# Tuning an antibody against a Vibrionales DUF2799 protein

The target is a DUF2799 domain-containing protein from Vibrionales, possibly just one domain of it, and the binder is an antibody Fv.

Target sequence: MRKTIVVGLLIGLAGCAASTQQLAEDGDWSEIGYRDGLRGQTQRSYSALNKFGQANQADYDQGYLKGVAEYCNPDHAYQIGLSGFNYEGVCEGTEEAQRFRMEWQRGWADSNN

Starting design: VH: QVQLVQSGAEVKKPGSSVKVSCKASGGSISSHFISWVRQAPGQGLEWMGWILAKIGRENYAQKFQGRVIITADESSNTAYMELNSLKSEDTAVYYCAKLGTDSTPTRRYGIPLALDIWGQGTMVTVSS VL: DIVLTQTPLSLPVSLGDQASISCRSSQSLLNIRGNNRLHWYLQKPGQSPKLLIYKASNRYSGVPDRFSGSGSGTDFTLKISRVEAEDLGVYFCSQESFAPRGTFGAGTKLELK

Co-folded model of the target and the binder:
């Protein structure tokens, strides 16, 4: 009765990273939050999350805080600035915020206009 | 010193996909930007995209947007480039290369901010 | 996108000749740090490209001093003071910006007459 779950699902993917829609369908709201935080993106509203399904805001928020903590490591900030992605201010209010911003600005200045 | 070793040559049919691997040694893949560049036979170099593994963010050339997926796996120290919906025009050598963001060991040369280490290349042939 | 135009596309030489290769950019490559983010690579037959000159004029580690780069803004030149057999191959200029995205010139084939 219950064997079909394991075999069919574990094999079938064509080598894609899981999409936000796929993670939402799997109920993995903490992973959605983690990816948002790790990428330095601002926290999504409940209504924005609900576009993907019934959102678990608590799981999302917990994942998000973990991702932001990893993003806000000043040892990564130079490379993040060098990437050219904008700093959205998600580290403000942390003890490392000033050092992160300074290192980010140095990387951004090296990336290009 | 970091070295990049790529997966072997592949022959593919039109409409299929290819996934090329790029394994780093002598340093962590997560410490580097990894770029993907291709070269069709007798042609020049064409930038495809890059990834910064530490934050899981990538950037793609517009030409490949929607067809290319660049990923990295820190546990295996390997970056990947997957190109979907292959056409005969995708026949090329595919290179991975890292961006030099650190000074040389002697500090004589500064930070290159250029592709300083290249993989050996992977020939992908798409035959009709 | 930034367009890099190399001239000539083919440069036949005798060993011992001086060689000069031009790269022109459709927009200035000078960043806010005062660096020209224009690089030169050599690709020998059957090999991967190798970095020669970074930031317009800096020789990469191990590159002989017969190679020199010059120029600023939009016009750049690679010179080889005395061509040796090991210098034969295709020379590419490139700009590798994360905003805008990286591009390559079409290449200049340095070959024997």

Numbering runs sequentially along each chain and follows no antibody scheme. Every structure here is modelled, and every effect on binding comes from a calculation rather than an experiment.

The site is mostly helical. The antibody's heavy chain covers target H76, Q79, I80, L82, S83 and F85, and its CDR-H2 loop reaches target R39. The light chain's CDR-L1 meets the target's C-terminal end, from W108 to S111. Each trial mutates the best design so far, called the incumbent, and is compared with it.

## Trial 1: heavy-chain G110Y

Heavy-chain G110, in CDR-H3, has no lasting contact with the target. What does a tyrosine do here?

Result: Predicted binding is about the same, and the starting design stays. The tyrosine finds no steady partner either.

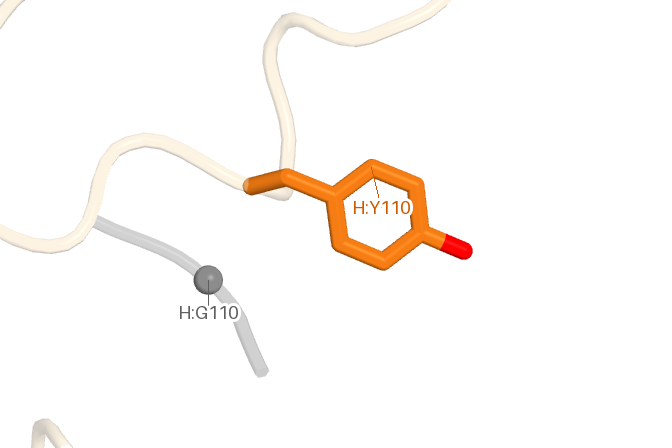
Heavy-chain G110Y, with no target residue near enough to draw; close-ups show old side chains in gray, new ones in orange and target residues in blue. Here and below, any dashes link polar atoms that lie close in one sampled model; the text counts only contacts that most of the models share.

## Trial 2: heavy-chain G56D and Y109G

Heavy-chain G56, in CDR-H2, hydrogen-bonds through its backbone to target R39, while heavy-chain Y109, in CDR-H3, has no steady contact. How do an added acid and a removed ring fare?

Result: The design is predicted to bind better and becomes the incumbent. The aspartate keeps the backbone bond, rests against target R39 and forms a salt bridge with it. Elsewhere, heavy-chain T101 gains a hydrogen bond to target Q79, and light-chain I32 leaves target W108. Charge pairing is the likely benefit, though neither mutation is tested alone.

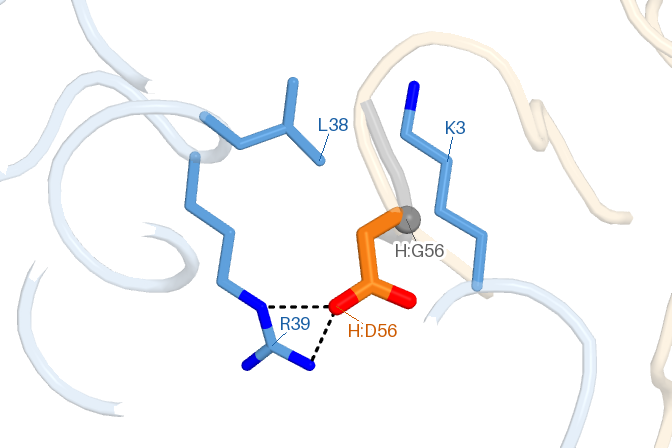
Heavy-chain G56D with target L38 and R39.

## Trial 3: heavy-chain E58Q and L113D

Heavy-chain E58 grazes target F85, and heavy-chain L113, in CDR-H3, lies against target L82 and D110. What if the first loses a charge and the second gains one?

Result: Predicted binding is far weaker. The antibody shifts, the glutamine holds no contact, and the aspartate only brushes target Y78 and L82. Heavy-chain F33 and L52 lose packing too. An acid probably sits poorly between a leucine and another acid, although E58Q may contribute.

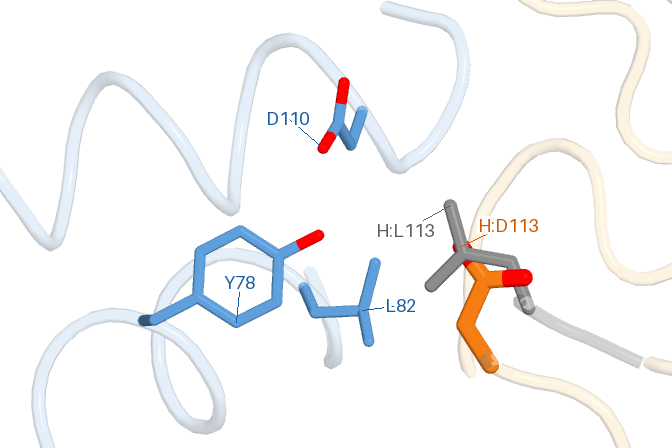
Heavy-chain L113D with target Y78, L82 and D110.

## Trial 4: light-chain S97N and F98N

In the incumbent, light-chain S97 and F98, both in CDR-L3, just reach target N112 and S111, respectively. Do two asparagines make a difference?

Result: The prediction is about level, so the incumbent stays. In a shifted pose, light-chain N97 settles against target N112, while light-chain N98 remains marginal. The aromatic ring appears dispensable.

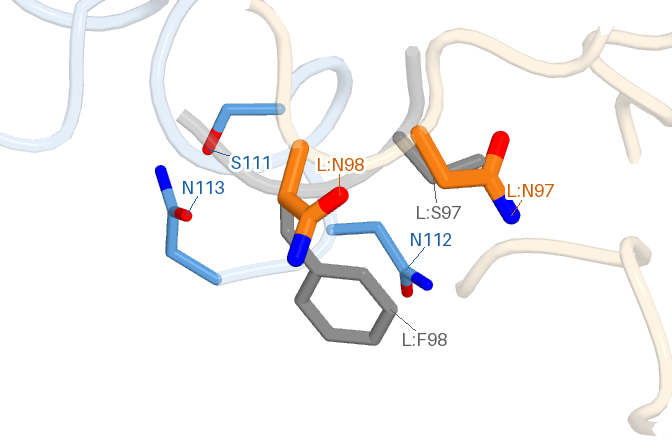
Light-chain S97N and F98N with target S111, N112 and N113.

## Trial 5: heavy-chain F33W, T101S, R108D and L113M

Heavy-chain F33, in CDR-H1, sits on target Q79, L82 and S83. In CDR-H3, T101 bonds to target Q79 and touches L82, L113 meets target L82 and D110, and R108 has no steady partner. What happens when all four change?

Result: This design comes out far behind in the prediction. It cannot be placed reliably on the target, so its contacts are unknown. Tryptophan may crowd the helix, but no single mutation can be blamed.

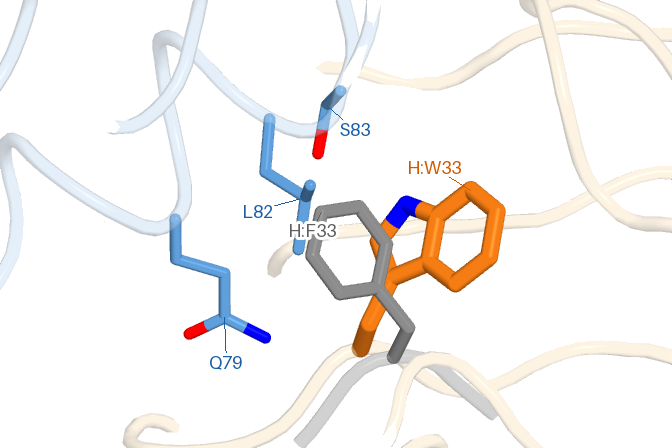
Heavy-chain F33W with target Q79, L82 and S83.

## Trial 6: heavy-chain I111S

Heavy-chain I111, in CDR-H3, skims target Y78 and R106. How does a small polar residue compare?

Result: Predicted binding hardly changes, and the incumbent stands. The antibody moves and serine makes no lasting contact, suggesting that the isoleucine adds little.

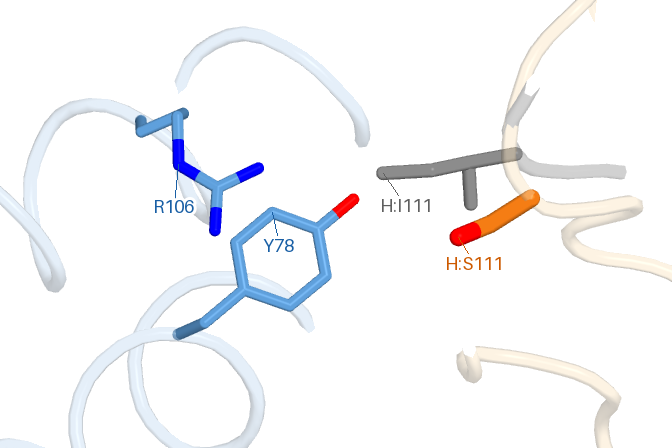
Heavy-chain I111S with target Y78 and R106.

## Trial 7: heavy-chain S103H and light-chain L30A

Heavy-chain S103, in CDR-H3, has no steady partner, and light-chain L30, in CDR-L1, grazes target N112. What comes of enlarging one and trimming the other?

Result: The design is predicted to bind about as well and is not kept. Neither new residue engages the target, which fits peripheral positions.

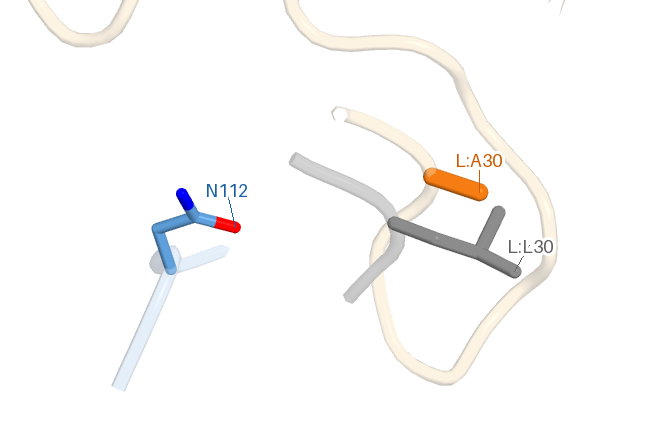
Light-chain L30A with target N112.

## Trial 8: heavy-chain R108G and light-chain S97I

Heavy-chain R108 makes no lasting contact, and light-chain S97 lightly touches target N112. What do glycine and isoleucine bring?

Result: The prediction is roughly a tie, leaving the incumbent in place. The new isoleucine meets target N113 as the pose shifts, but light-chain I32 loses target A109. Gain and loss may cancel.

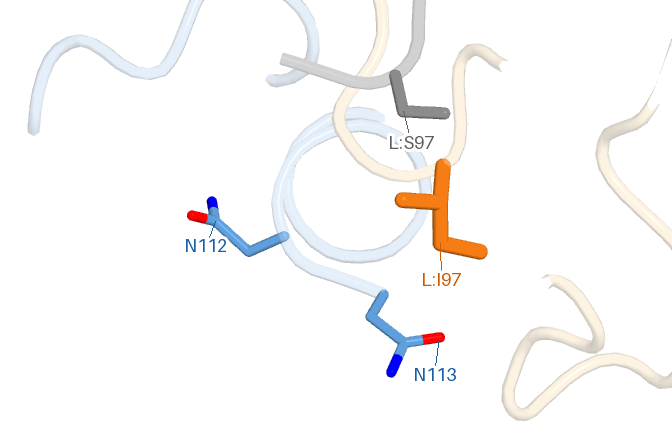
Light-chain S97I with target N112 and N113.

## Trial 9: heavy-chain L52Q

Heavy-chain L52, in CDR-H2, rests against target Q79. How does an amide fare beside that glutamine?

Result: Predicted binding is weaker. The two glutamines form a hydrogen bond, but the antibody moves. Heavy-chain T101 loses its own bond to target Q79, and heavy-chain D56 loses its backbone bond and packing with target R39. The new bond seems to cost more than it returns.

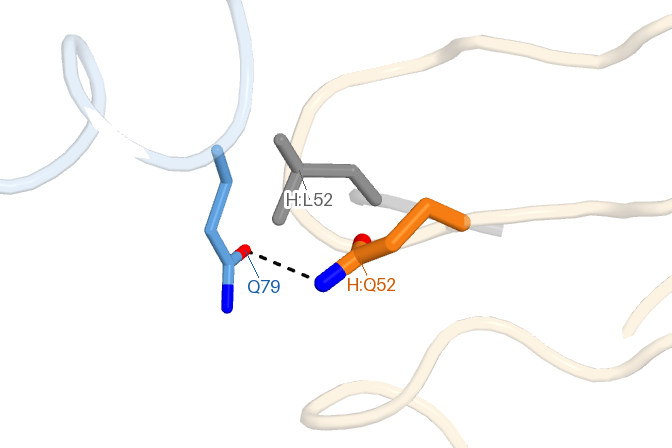
Heavy-chain L52Q with target Q79.

## Trial 10: light-chain I32R

Light-chain I32, in CDR-L1, lies on target A109. What does a long, charged side chain do there?

Result: The mutant comes out ahead in the prediction and is the new incumbent. Arginine keeps target A109 and also reaches W108 and N112. Its length and polar tip probably suit this mix of aromatic and polar surface at the helix end.

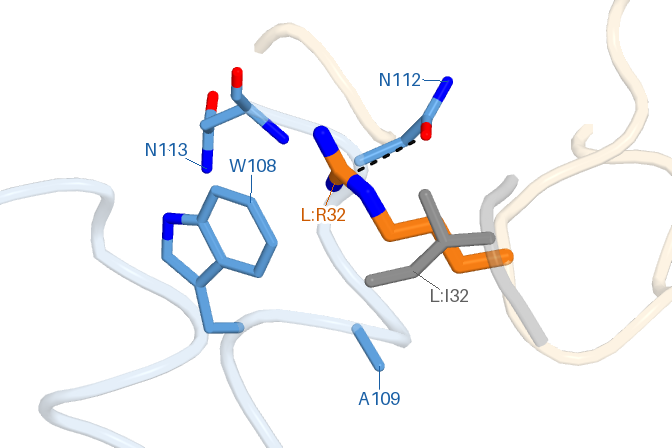
Light-chain I32R with target W108, A109, N112 and N113.

## Trial 11: light-chain N31M and S97H

Light-chain N31 hydrogen-bonds to the backbone of target D110 and nestles against D110 and N112. Light-chain S97 now brushes target S111 and N113. How do methionine and histidine compare?

Result: The pair is predicted to bind worse. Histidine gains hydrogen bonds to target N112, but methionine loses target D110. The pose shifts, and light-chain R32 leaves target A109. Since other mutations at light-chain 97 are tolerated, losing the asparagine's bond is the likelier cause.

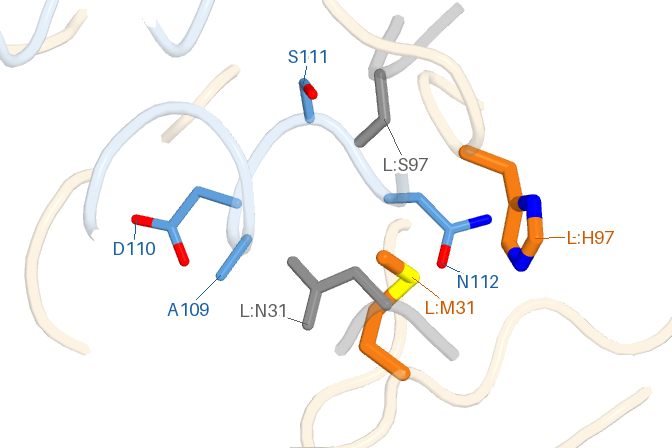
Light-chain N31M and S97H with target A109 through N112.

## Trial 12: heavy-chain I55L and D56G, light-chain N31Y and R33K

Heavy-chain I55 touches target Y71 and I80, and heavy-chain D56 now pairs with both target R35 and R39. Light-chain N31 and R33 hold target D110 by a hydrogen bond and a salt bridge, respectively. What follows from changing both ends of the interface?

Result: Predicted binding is much weaker, and no dependable pose emerges. Removing the aspartate and asparagine plausibly loosens both ends, but there are no contacts to confirm it.

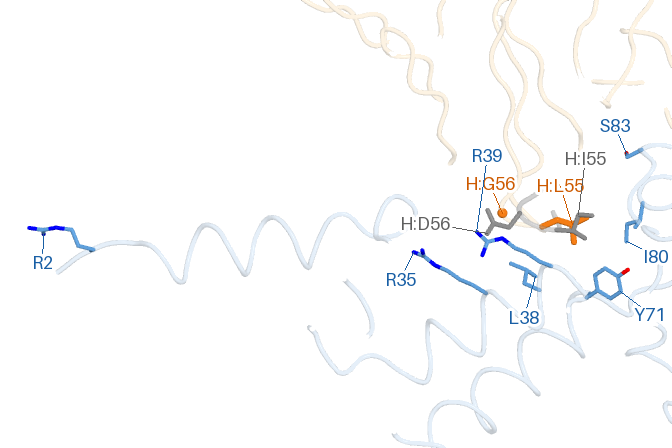
Heavy-chain I55L and D56G with target R35, R39, Y71 and I80.

## Trial 13: light-chain L30N and R32L

Light-chain L30 skims target N112, while light-chain R32 spans target W108, A109 and N112. What if the first turns polar and the second hydrophobic?

Result: The design falls behind in the prediction. Asparagine makes no steady contact, and leucine holds only target A109, through packing and a backbone bond. Heavy-chain I111 also loses target Y78. Like isoleucine before it, leucine probably lacks arginine's reach.

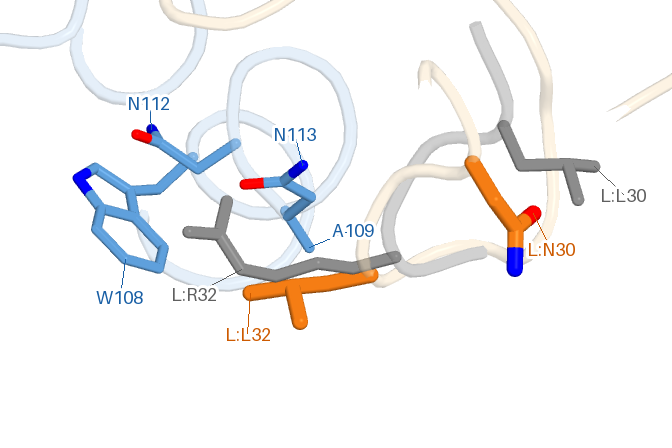
Light-chain R32L and L30N with target W108, A109, N112 and N113.

## Trial 14: heavy-chain K54F

Heavy-chain K54, in CDR-H2, leans on target H76 and hydrogen-bonds to Q79. How does an aromatic ring compare?

Result: Predicted binding is essentially unchanged, and the incumbent stays. The ring covers target H76, Q79 and I80 but gives up the hydrogen bond. Heavy-chain D56 and T101 lose some packing as the antibody shifts, so the trade looks even.

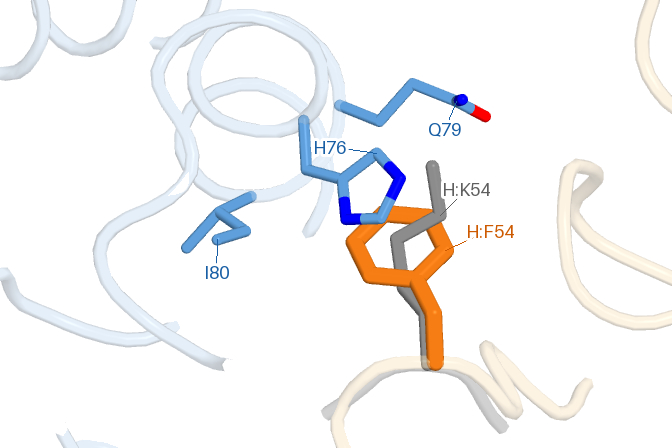
Heavy-chain K54F with target H76, Q79 and I80.

## Trial 15: heavy-chain I55V and D56Q, light-chain N31L and R37N

Heavy-chain I55 meets target Y71 and I80, and heavy-chain D56 pairs with target R35 and R39. Light-chain N31 bonds to target D110, and light-chain R37 grazes target S111. How do four uncharged replacements fare?

Result: The design is predicted to bind far worse. In a shifted pose, valine keeps its partners, and glutamine hydrogen-bonds to target R39 but forms no salt bridges. Leucine loses the bond to target D110, and the new asparagine has no steady contact. The missing salt bridges and hydrogen bond are likely causes, though their shares are unknown.

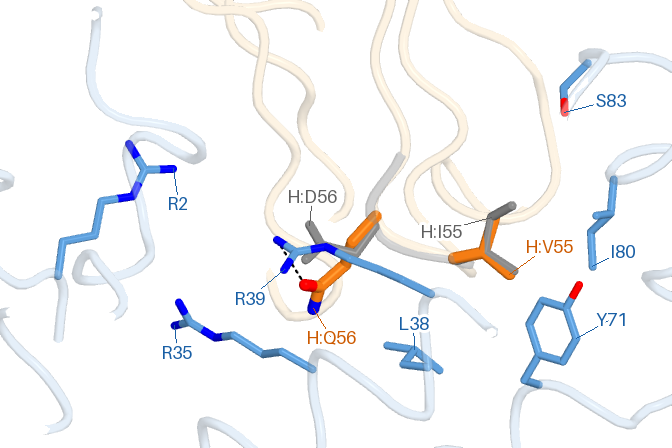
Heavy-chain D56Q and I55V with target R35, L38, R39, Y71 and I80.

## Trial 16: heavy-chain K54F, T101V and I111S, light-chain L30V

Heavy-chain K54 and T101 both hydrogen-bond to target Q79, and touch target H76 and L82, respectively. Heavy-chain I111 rests on target Y78, and light-chain L30 brushes target N112. What does this combination do?

Result: Predicted binding is stronger, making this the incumbent. Phenylalanine covers target H76, Q79 and I80, and heavy-chain V101 meets target Y78 and Q79. The serine has no steady contact, and light-chain V30 stays marginal. As the pose shifts, light-chain R32 and R33 gain hydrogen bonds to the target backbone, while heavy-chain L113 leaves target L82. K54F and I111S each change little alone, so the gain may come from T101V, L30V or the mutations acting together.

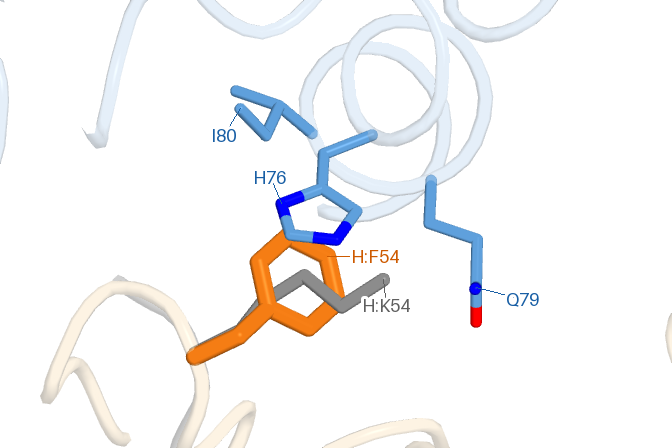
Heavy-chain K54F, one of this trial's mutations, with target H76, Q79 and I80.

## The resulting design

The best design is that of trial 16, predicted to bind far better than the start, with a confidently modelled interface. It carries heavy-chain K54F, G56D, T101V, Y109G and I111S, plus light-chain L30V and I32R.

Final design: VH: QVQLVQSGAEVKKPGSSVKVSCKASGGSISSHFISWVRQAPGQGLEWMGWILAFIDRENYAQKFQGRVIITADESSNTAYMELNSLKSEDTAVYYCAKLGVDSTPTRRGGSPLALDIWGQGTMVTVSS VL: DIVLTQTPLSLPVSLGDQASISCRSSQSLVNRRGNNRLHWYLQKPGQSPKLLIYKASNRYSGVPDRFSGSGSGTDFTLKISRVEAEDLGVYFCSQESFAPRGTFGAGTKLELK

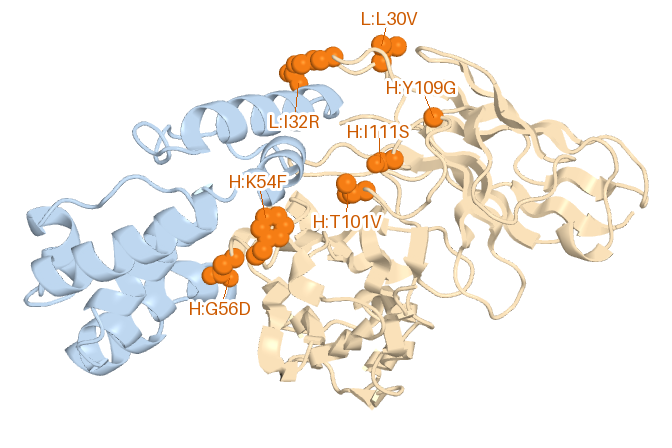
The final complex, with the target in pale blue, the binder in pale orange and the side chains that differ from the start as orange spheres.

## What this target wants

Along the target helix from H76 to S83, the predictions favor nonpolar and aromatic side chains: heavy-chain F33, W50, L52, F54, I55 and V101. Beside target R35 and R39, they favor an acid at heavy-chain 56, as designs with glycine or glutamine there trail those with aspartate.

At the target's C-terminal end, they favor polar side chains. Light-chain N31 bonds to the backbone of target D110, and light-chain R33 pairs with its charge. At light-chain 32, a long arginine reaches target W108, and it gives the only predicted gain isolated to one mutation.

Heavy-chain 103, 110 and 111 and light-chain 98 appear tolerant of the mutations tried. The predictions argue against glutamine at heavy-chain 52 and, with less certainty because other mutations come along, against an acid at heavy-chain 113 or hydrophobic replacements at light-chain 31 and 32.